Side-chain recognition between a nanobody and RecX

The target is the regulatory protein RecX from Alcanivoracaceae, a member of a bacterial family that modulates the recombinase RecA. The site consists of several helical segments and the loops next to them. All statements about binding here, structures and outcomes alike, come from computation rather than measurement.

Target sequence: MSEPLTEAELRQRAVALLARRDHSRRELVTKLQQRLGDQPALEAVLAWCEEHDFIDDRRFAGFFVRARIERGQGMLRIRQELQLKGVENDWIAEALENAEVDWFALAKDVRARRFRQYPQDQKEKAKQLRFLQSRGFNAEQSFAALDMQDAELD

Starting nanobody sequence: EVQLLESGGGEVQPGGSLRLSCAASGFTIEGGMLSWYRQAPGKQREWVSVINYTGKTVYAESVKGRFTISRDNAKNTLYLQMSSLRAEDTAVYYCARRSLGPSVGDVASWGQGTLVTVKP

Predicted structure:
Amino acid sequence: MSEPLTEAELRQRAVALLARRDHSRRELVTKLQQRLGDQPALEAVLAWCEEHDFIDDRRFAGFFVRARIERGQGMLRIRQELQLKGVENDWIAEALENAEVDWFALAKDVRARRFRQYPQDQKEKAKQLRFLQSRGFNAEQSFAALDMQDAELD
Amino acid sequence: EVQLLESGGGEVQPGGSLRLSCAASGFTIEGGMLSWYRQAPGKQREWVSVINYTGKTVYAESVKGRFTISRDNAKNTLYLQMSSLRAEDTAVYYCARRSLGPSVGDVASWGQGTLVTVKP
Repeated sequence: MSEPLTEAELRQRAVALLARRDHSRRELVTKLQQRLGDQPALEAVLAWCEEHDFIDDRRFAGFFVRARIERGQGMLRIRQELQLKGVENDWIAEALENAEVDWFALAKDVRARRFRQYPQDQKEKAKQLRFLQSRGFNAEQSFAALDMQDAELD
Repeated sequence: EVQLLESGGGEVQPGGSLRLSCAASGFTIEGGMLSWYRQAPGKQREWVSVINYTGKTVYAESVKGRFTISRDNAKNTLYLQMSSLRAEDTAVYYCARRSLGPSVGDVASWGQGTLVTVKP
């Protein structure tokens, strides 16, 4: 049975992880517990990290949303993944609103990057809809992305 | 293009001092999180120090009290002032920029490194 780390020792372990990349609070807790087991100083270290801006779930959500938009992910998938990372729903909603994304335009762009042409029959239409929905776009956004008449009006 | 260029390494006697520089281009270091790492021959790369978004600094226990990380936003340059150097500090030193996205296992950029040799 190993000796628990002091607060100073655990802090250095936490900061070494955070120096590499940003983490949500839940991600950091999970990593520290996996690597070091239960640590009595954990809550004090997390509070210190929050006080000194080494972790901040609100900030994490903002960068996460931007990174996932660049990968062509829709709002529903981004929300689900942030929830799994332990971010509060209020911060998720704020991050999605602050990104100021036209989700309809993004869905159109993502469809165009994956497929050469608009669908020419119902089978291809279903295929492209499944792809957009798997990326996290809602039904309205996905159907609008396949509307060839809408593209002509623009 | 994001680039980090370390300099200031060299040969020094025990107890001596060196200042390492890391010139950044392709991004602004102001408001970022930046680190120094080192890799001794035959060992894994280890974290040395970090400066966060607000200027708060943290050090590995092995260098605490001897090394000072700082940055100059106007010159877009990160520094590591090393003093009371020991043979154990011999390594290639790298600066690194933390990934701004939630990419697992990624540091956004590494420099090529600068060699510090502390003679026995």

Numbering is sequential along each chain and follows no antibody scheme. The nanobody's CDR1, CDR2 and nearby framework cover target residues Q12, V15, A19, W48, H52 and F54. CDR3 lies along the target's L18 to D22 and reaches its F60, F63 and F64. Each design is made from the template, the best sequence so far, and compared with it.

The first design carries V58A in CDR2, and predicted affinity is about the same. Valine rests against target V15, W48 and F54, while alanine reaches only the two aromatic rings. Elsewhere, contacts with target Q12, A16 and A19 are lost, and hydrogen bonds to its D53 and R59 appear, perhaps in compensation. The template keeps valine.

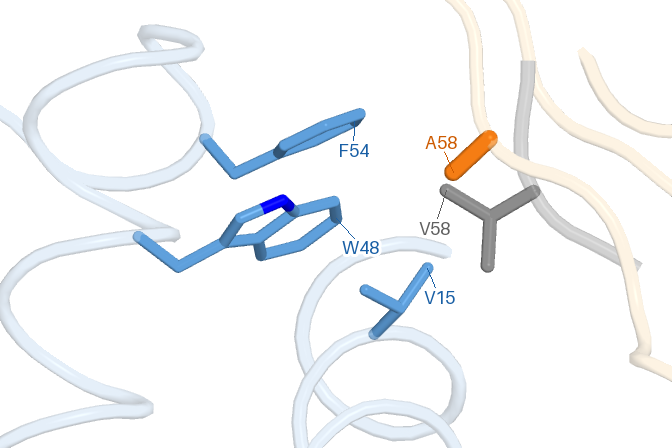
V58A beside target V15, W48 and F54, with the old side chain gray, the new one orange and target residues blue. Here and below, any dashes link polar atoms that lie close in one sampled model; the text counts only contacts that most of the models share.

K56R, also in CDR2, leaves predicted affinity essentially unchanged. Lysine lies against target H52 and F54. Arginine keeps both contacts, reaches target W48 and forms a hydrogen bond to H52. These additions bring no evident benefit, and the swap is not kept.

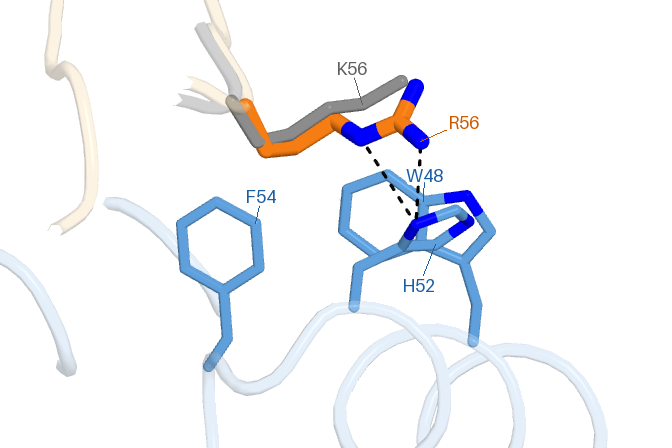
K56R with target W48, H52 and F54.

With R98K in CDR3, predicted affinity holds steady. Arginine lies along target A19 to D22, donates hydrogen bonds to the backbone of L18 and R21, and forms a salt bridge with D22, despite the like charge of target R59 nearby. Lysine covers less of this stretch but retains the L18 bond and the salt bridge, which suggests that either positive side chain can serve. Arginine stays.

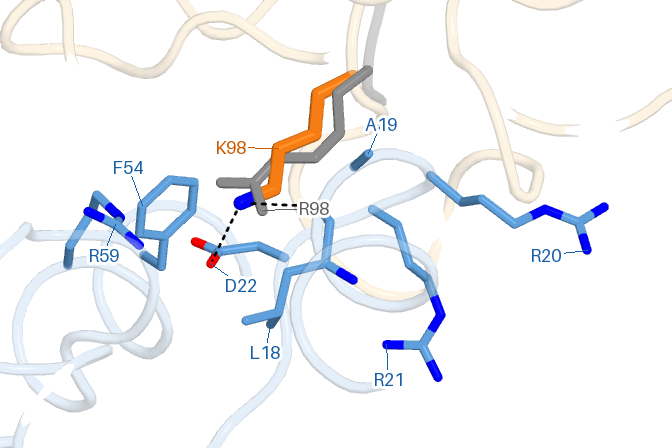
R98K with target L18 to D22, F54 and R59.

The next design combines N52H and V58L in CDR2, and predicted affinity decreases sharply. In the template, asparagine bonds to the backbone of target H52, and both original side chains touch target F54. The larger replacements may crowd this patch, but the variant cannot be placed reliably on the target, and neither swap can be blamed alone. Both are dropped.

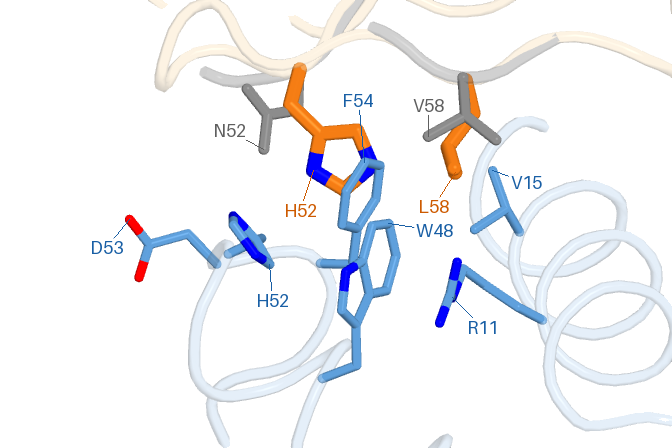
N52H and V58L laid onto the template's pose, with target R11, V15, W48, H52, D53 and F54.

S103A in CDR3 makes no real difference to predicted affinity. Serine only grazes target R21 and R71, and alanine is similarly peripheral to target R68 and R71. The hydroxyl seems to contribute little in this setting, and the template stands.

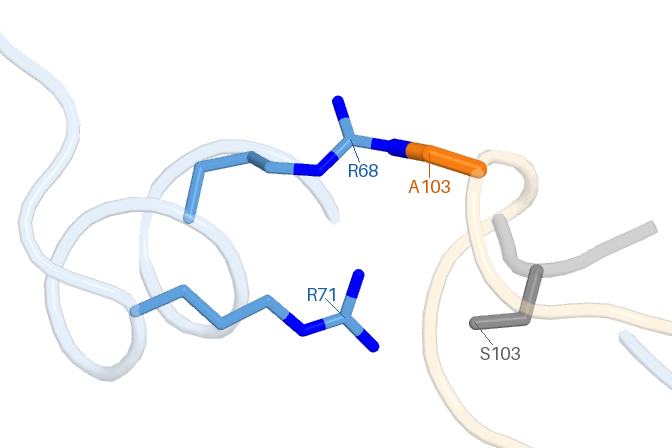
S103A near target R68 and R71, with the old binder laid onto the new pose.

When V50P in CDR2 is paired with R98E in CDR3, predicted affinity decreases greatly. The original valine touches target A19, and the arginine pairs with target D22. No dependable bound model emerges for the variant. Glutamate would be expected to repel D22, and proline could distort the nanobody's strand, so either or both may be responsible. Neither is retained.

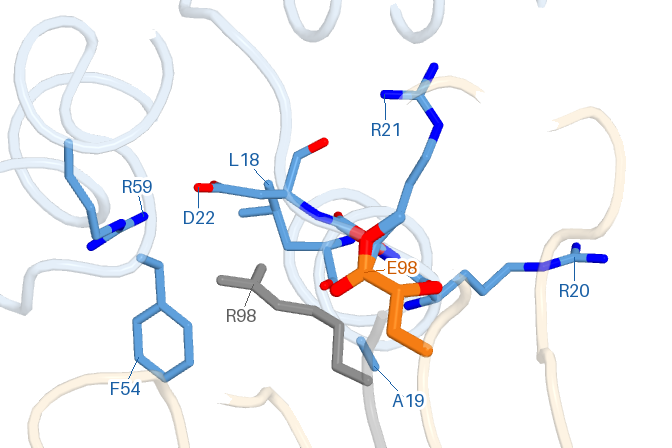
R98E with target L18 to D22, F54 and R59.

V58W places a bulky ring in CDR2, and predicted affinity decreases. Tryptophan meets target W48 and H52 but gives up valine's contacts with V15 and F54. The binder's N52 also leaves target F54, and its E61 loses its hydrogen bonds to target Q12. The ring probably does not fit without displacing its neighbors, and the swap is set aside.

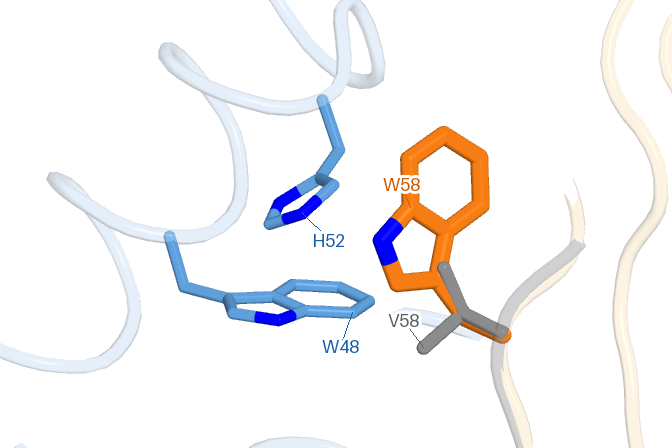
V58W with target W48 and H52, the old binder laid onto the new pose.

M33F places a ring in CDR1, and predicted affinity increases. Methionine touches only target F54, whereas phenylalanine spans L18, A19 and F54. Fuller coverage of this nonpolar patch by a rigid side chain appears to outweigh the contacts that binder V50, E61 and L100 give up. This design becomes the template.

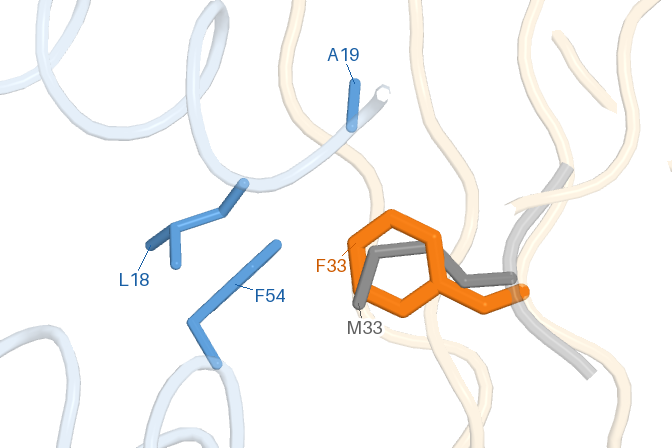
M33F with target L18, A19 and F54.

Y59V in CDR2 leaves predicted affinity level. Both residues bond to target Q12 through their own backbone, which plausibly explains why the ring is dispensable. A hydrogen bond also appears between binder T54 and target D53, with no net gain. The swap is not adopted.

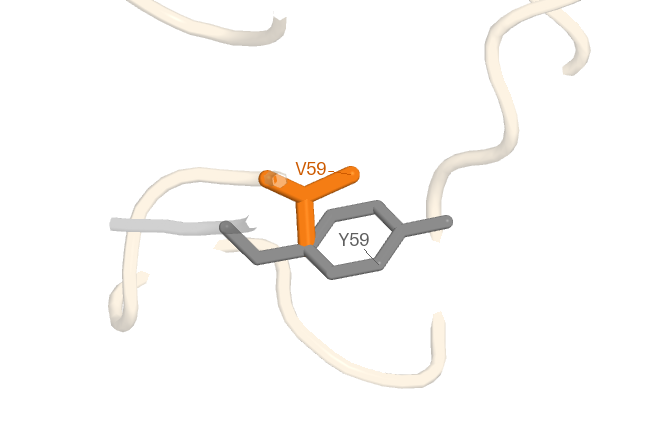
Y59V, with no target residue close enough to be drawn.

After L100Y in CDR3, predicted affinity scarcely moves. Leucine only brushes target F63 in this template, while tyrosine settles against it and binder R98 gains contact with target A19 and R20. The contacts do not explain why this brings no advantage. Leucine remains.

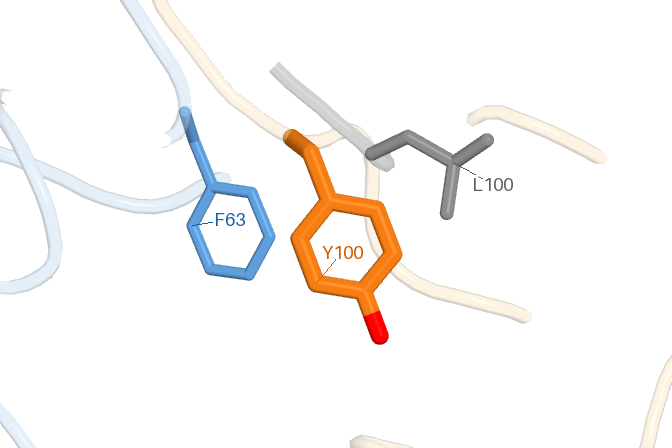
L100Y beside target F63.

At the neighboring position the swap is G101D, and predicted affinity increases. Glycine makes only glancing contact with target F63. Aspartate rests on target A67 and forms a salt bridge with R71, so the gain likely comes from supplying a partner for that positive charge. The template now carries M33F and G101D.

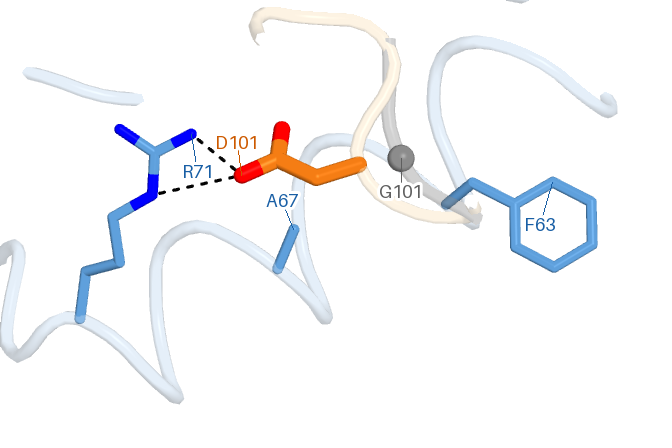
G101D with target F63, A67 and R71.

T54S and Y59L enter CDR2 together, and predicted affinity increases. Threonine sits at the fringe of target H52 and D53, whereas serine forms a hydrogen bond to D53. Leucine preserves the bond that tyrosine's backbone makes to target Q12. The serine bond may help, but neither swap is tested alone, so the credit belongs to the pair. Both pass into the template.

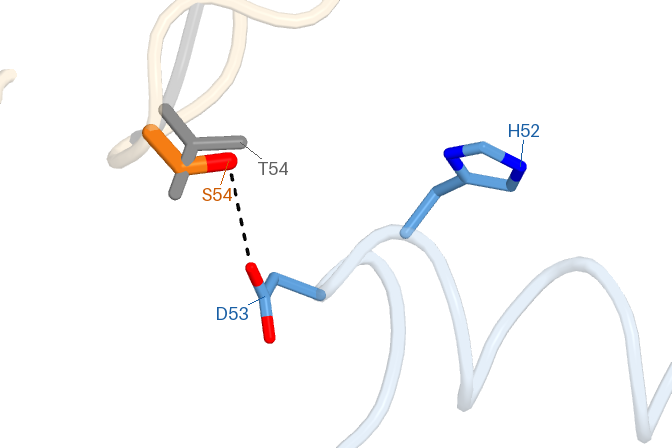
T54S with target H52 and D53.

Combining the reversal S54T with V104L in CDR3 gives about the same predicted affinity. Threonine touches target D53 without serine's hydrogen bond, and leucine loses the bond from valine's backbone to target R21. Tolerance of these losses cautions against attributing the previous gain to serine alone. The template is unchanged.

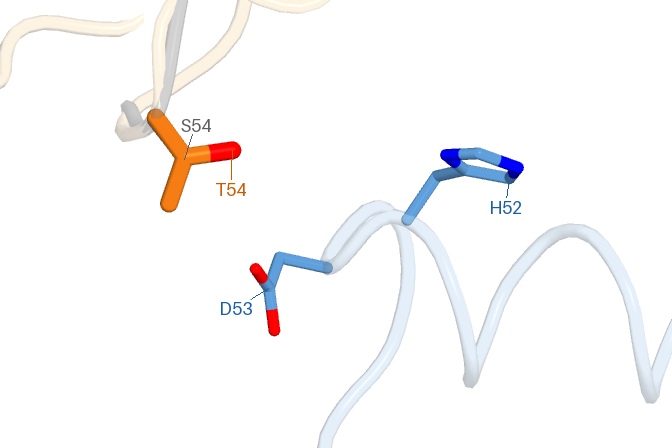
S54T with target H52 and D53.

For R98Y with V107Y, both in CDR3, the decrease in predicted affinity is large. Tyrosine at 98 still lies along target R20, R21 and D22, but has neither the salt bridge to D22 nor the bond to the L18 backbone. At 107, valine's contact with target R20 gives way to no lasting contact. The missing charge is a plausible cause, although the swaps are not separated. Both are discarded.

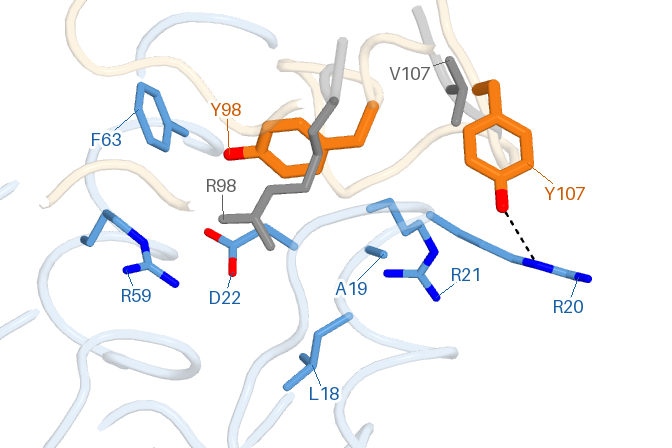
R98Y and V107Y with target L18 to D22, R59 and F63.

With S35D in CDR1, predicted affinity decreases steeply. Serine hardly reaches target A19. Aspartate presses against it, while binder F33 loses contact with target L18 and A19, and binder L59 loses its bond to target Q12. A carboxylate is probably costly to bury against this nonpolar surface, and new contacts from binder R98 and S99 do not make up the loss. Serine is kept.

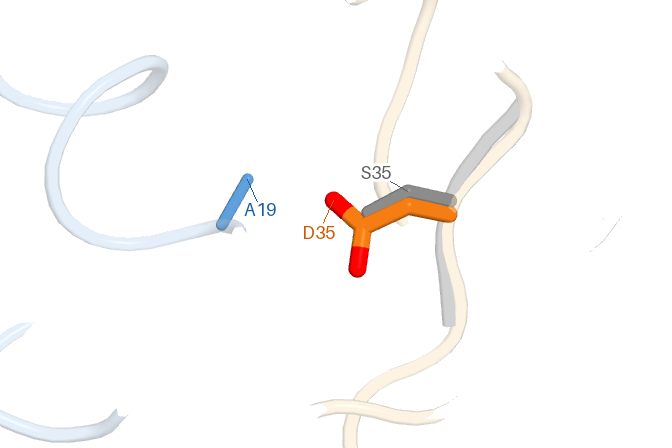
S35D beside target A19.

The best design overall carries M33F, T54S, Y59L and G101D. Its predicted affinity is far above that of the starting nanobody, and its interface is modelled with confidence.

Final sequence: EVQLLESGGGEVQPGGSLRLSCAASGFTIEGGFLSWYRQAPGKQREWVSVINYSGKTVLAESVKGRFTISRDNAKNTLYLQMSSLRAEDTAVYYCARRSLDPSVGDVASWGQGTLVTVKP

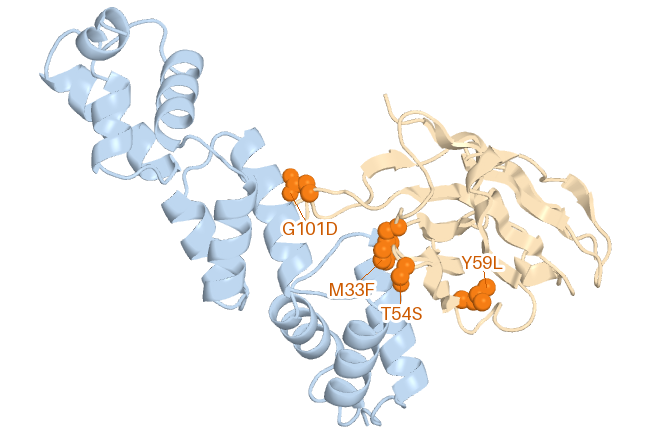
The final complex, with the target pale blue, the binder pale orange and side chains that differ from the start as orange spheres.

On this target, the predictions favor nonpolar side chains of fitting size around the target's F54: phenylalanine at binder position 33, reaching target L18 and A19, and a small residue such as valine or alanine at 58. They also favor complementary charges in CDR3, with arginine or lysine at 98 for target D22 and aspartate at 101 for target R71. Serine at binder position 54 and leucine at 59 are favored as a pair, with 59 engaging target Q12 through its backbone. Binder positions 56, 100 and 103 tolerate the alternatives tried.

The predictions argue against aspartate at binder position 35 and tryptophan at 58. With less certainty about the individual swaps, they also disfavor enlarging 52 and 58 together, and removing the positive charge at 98 alongside either proline at 50 or tyrosine at 107.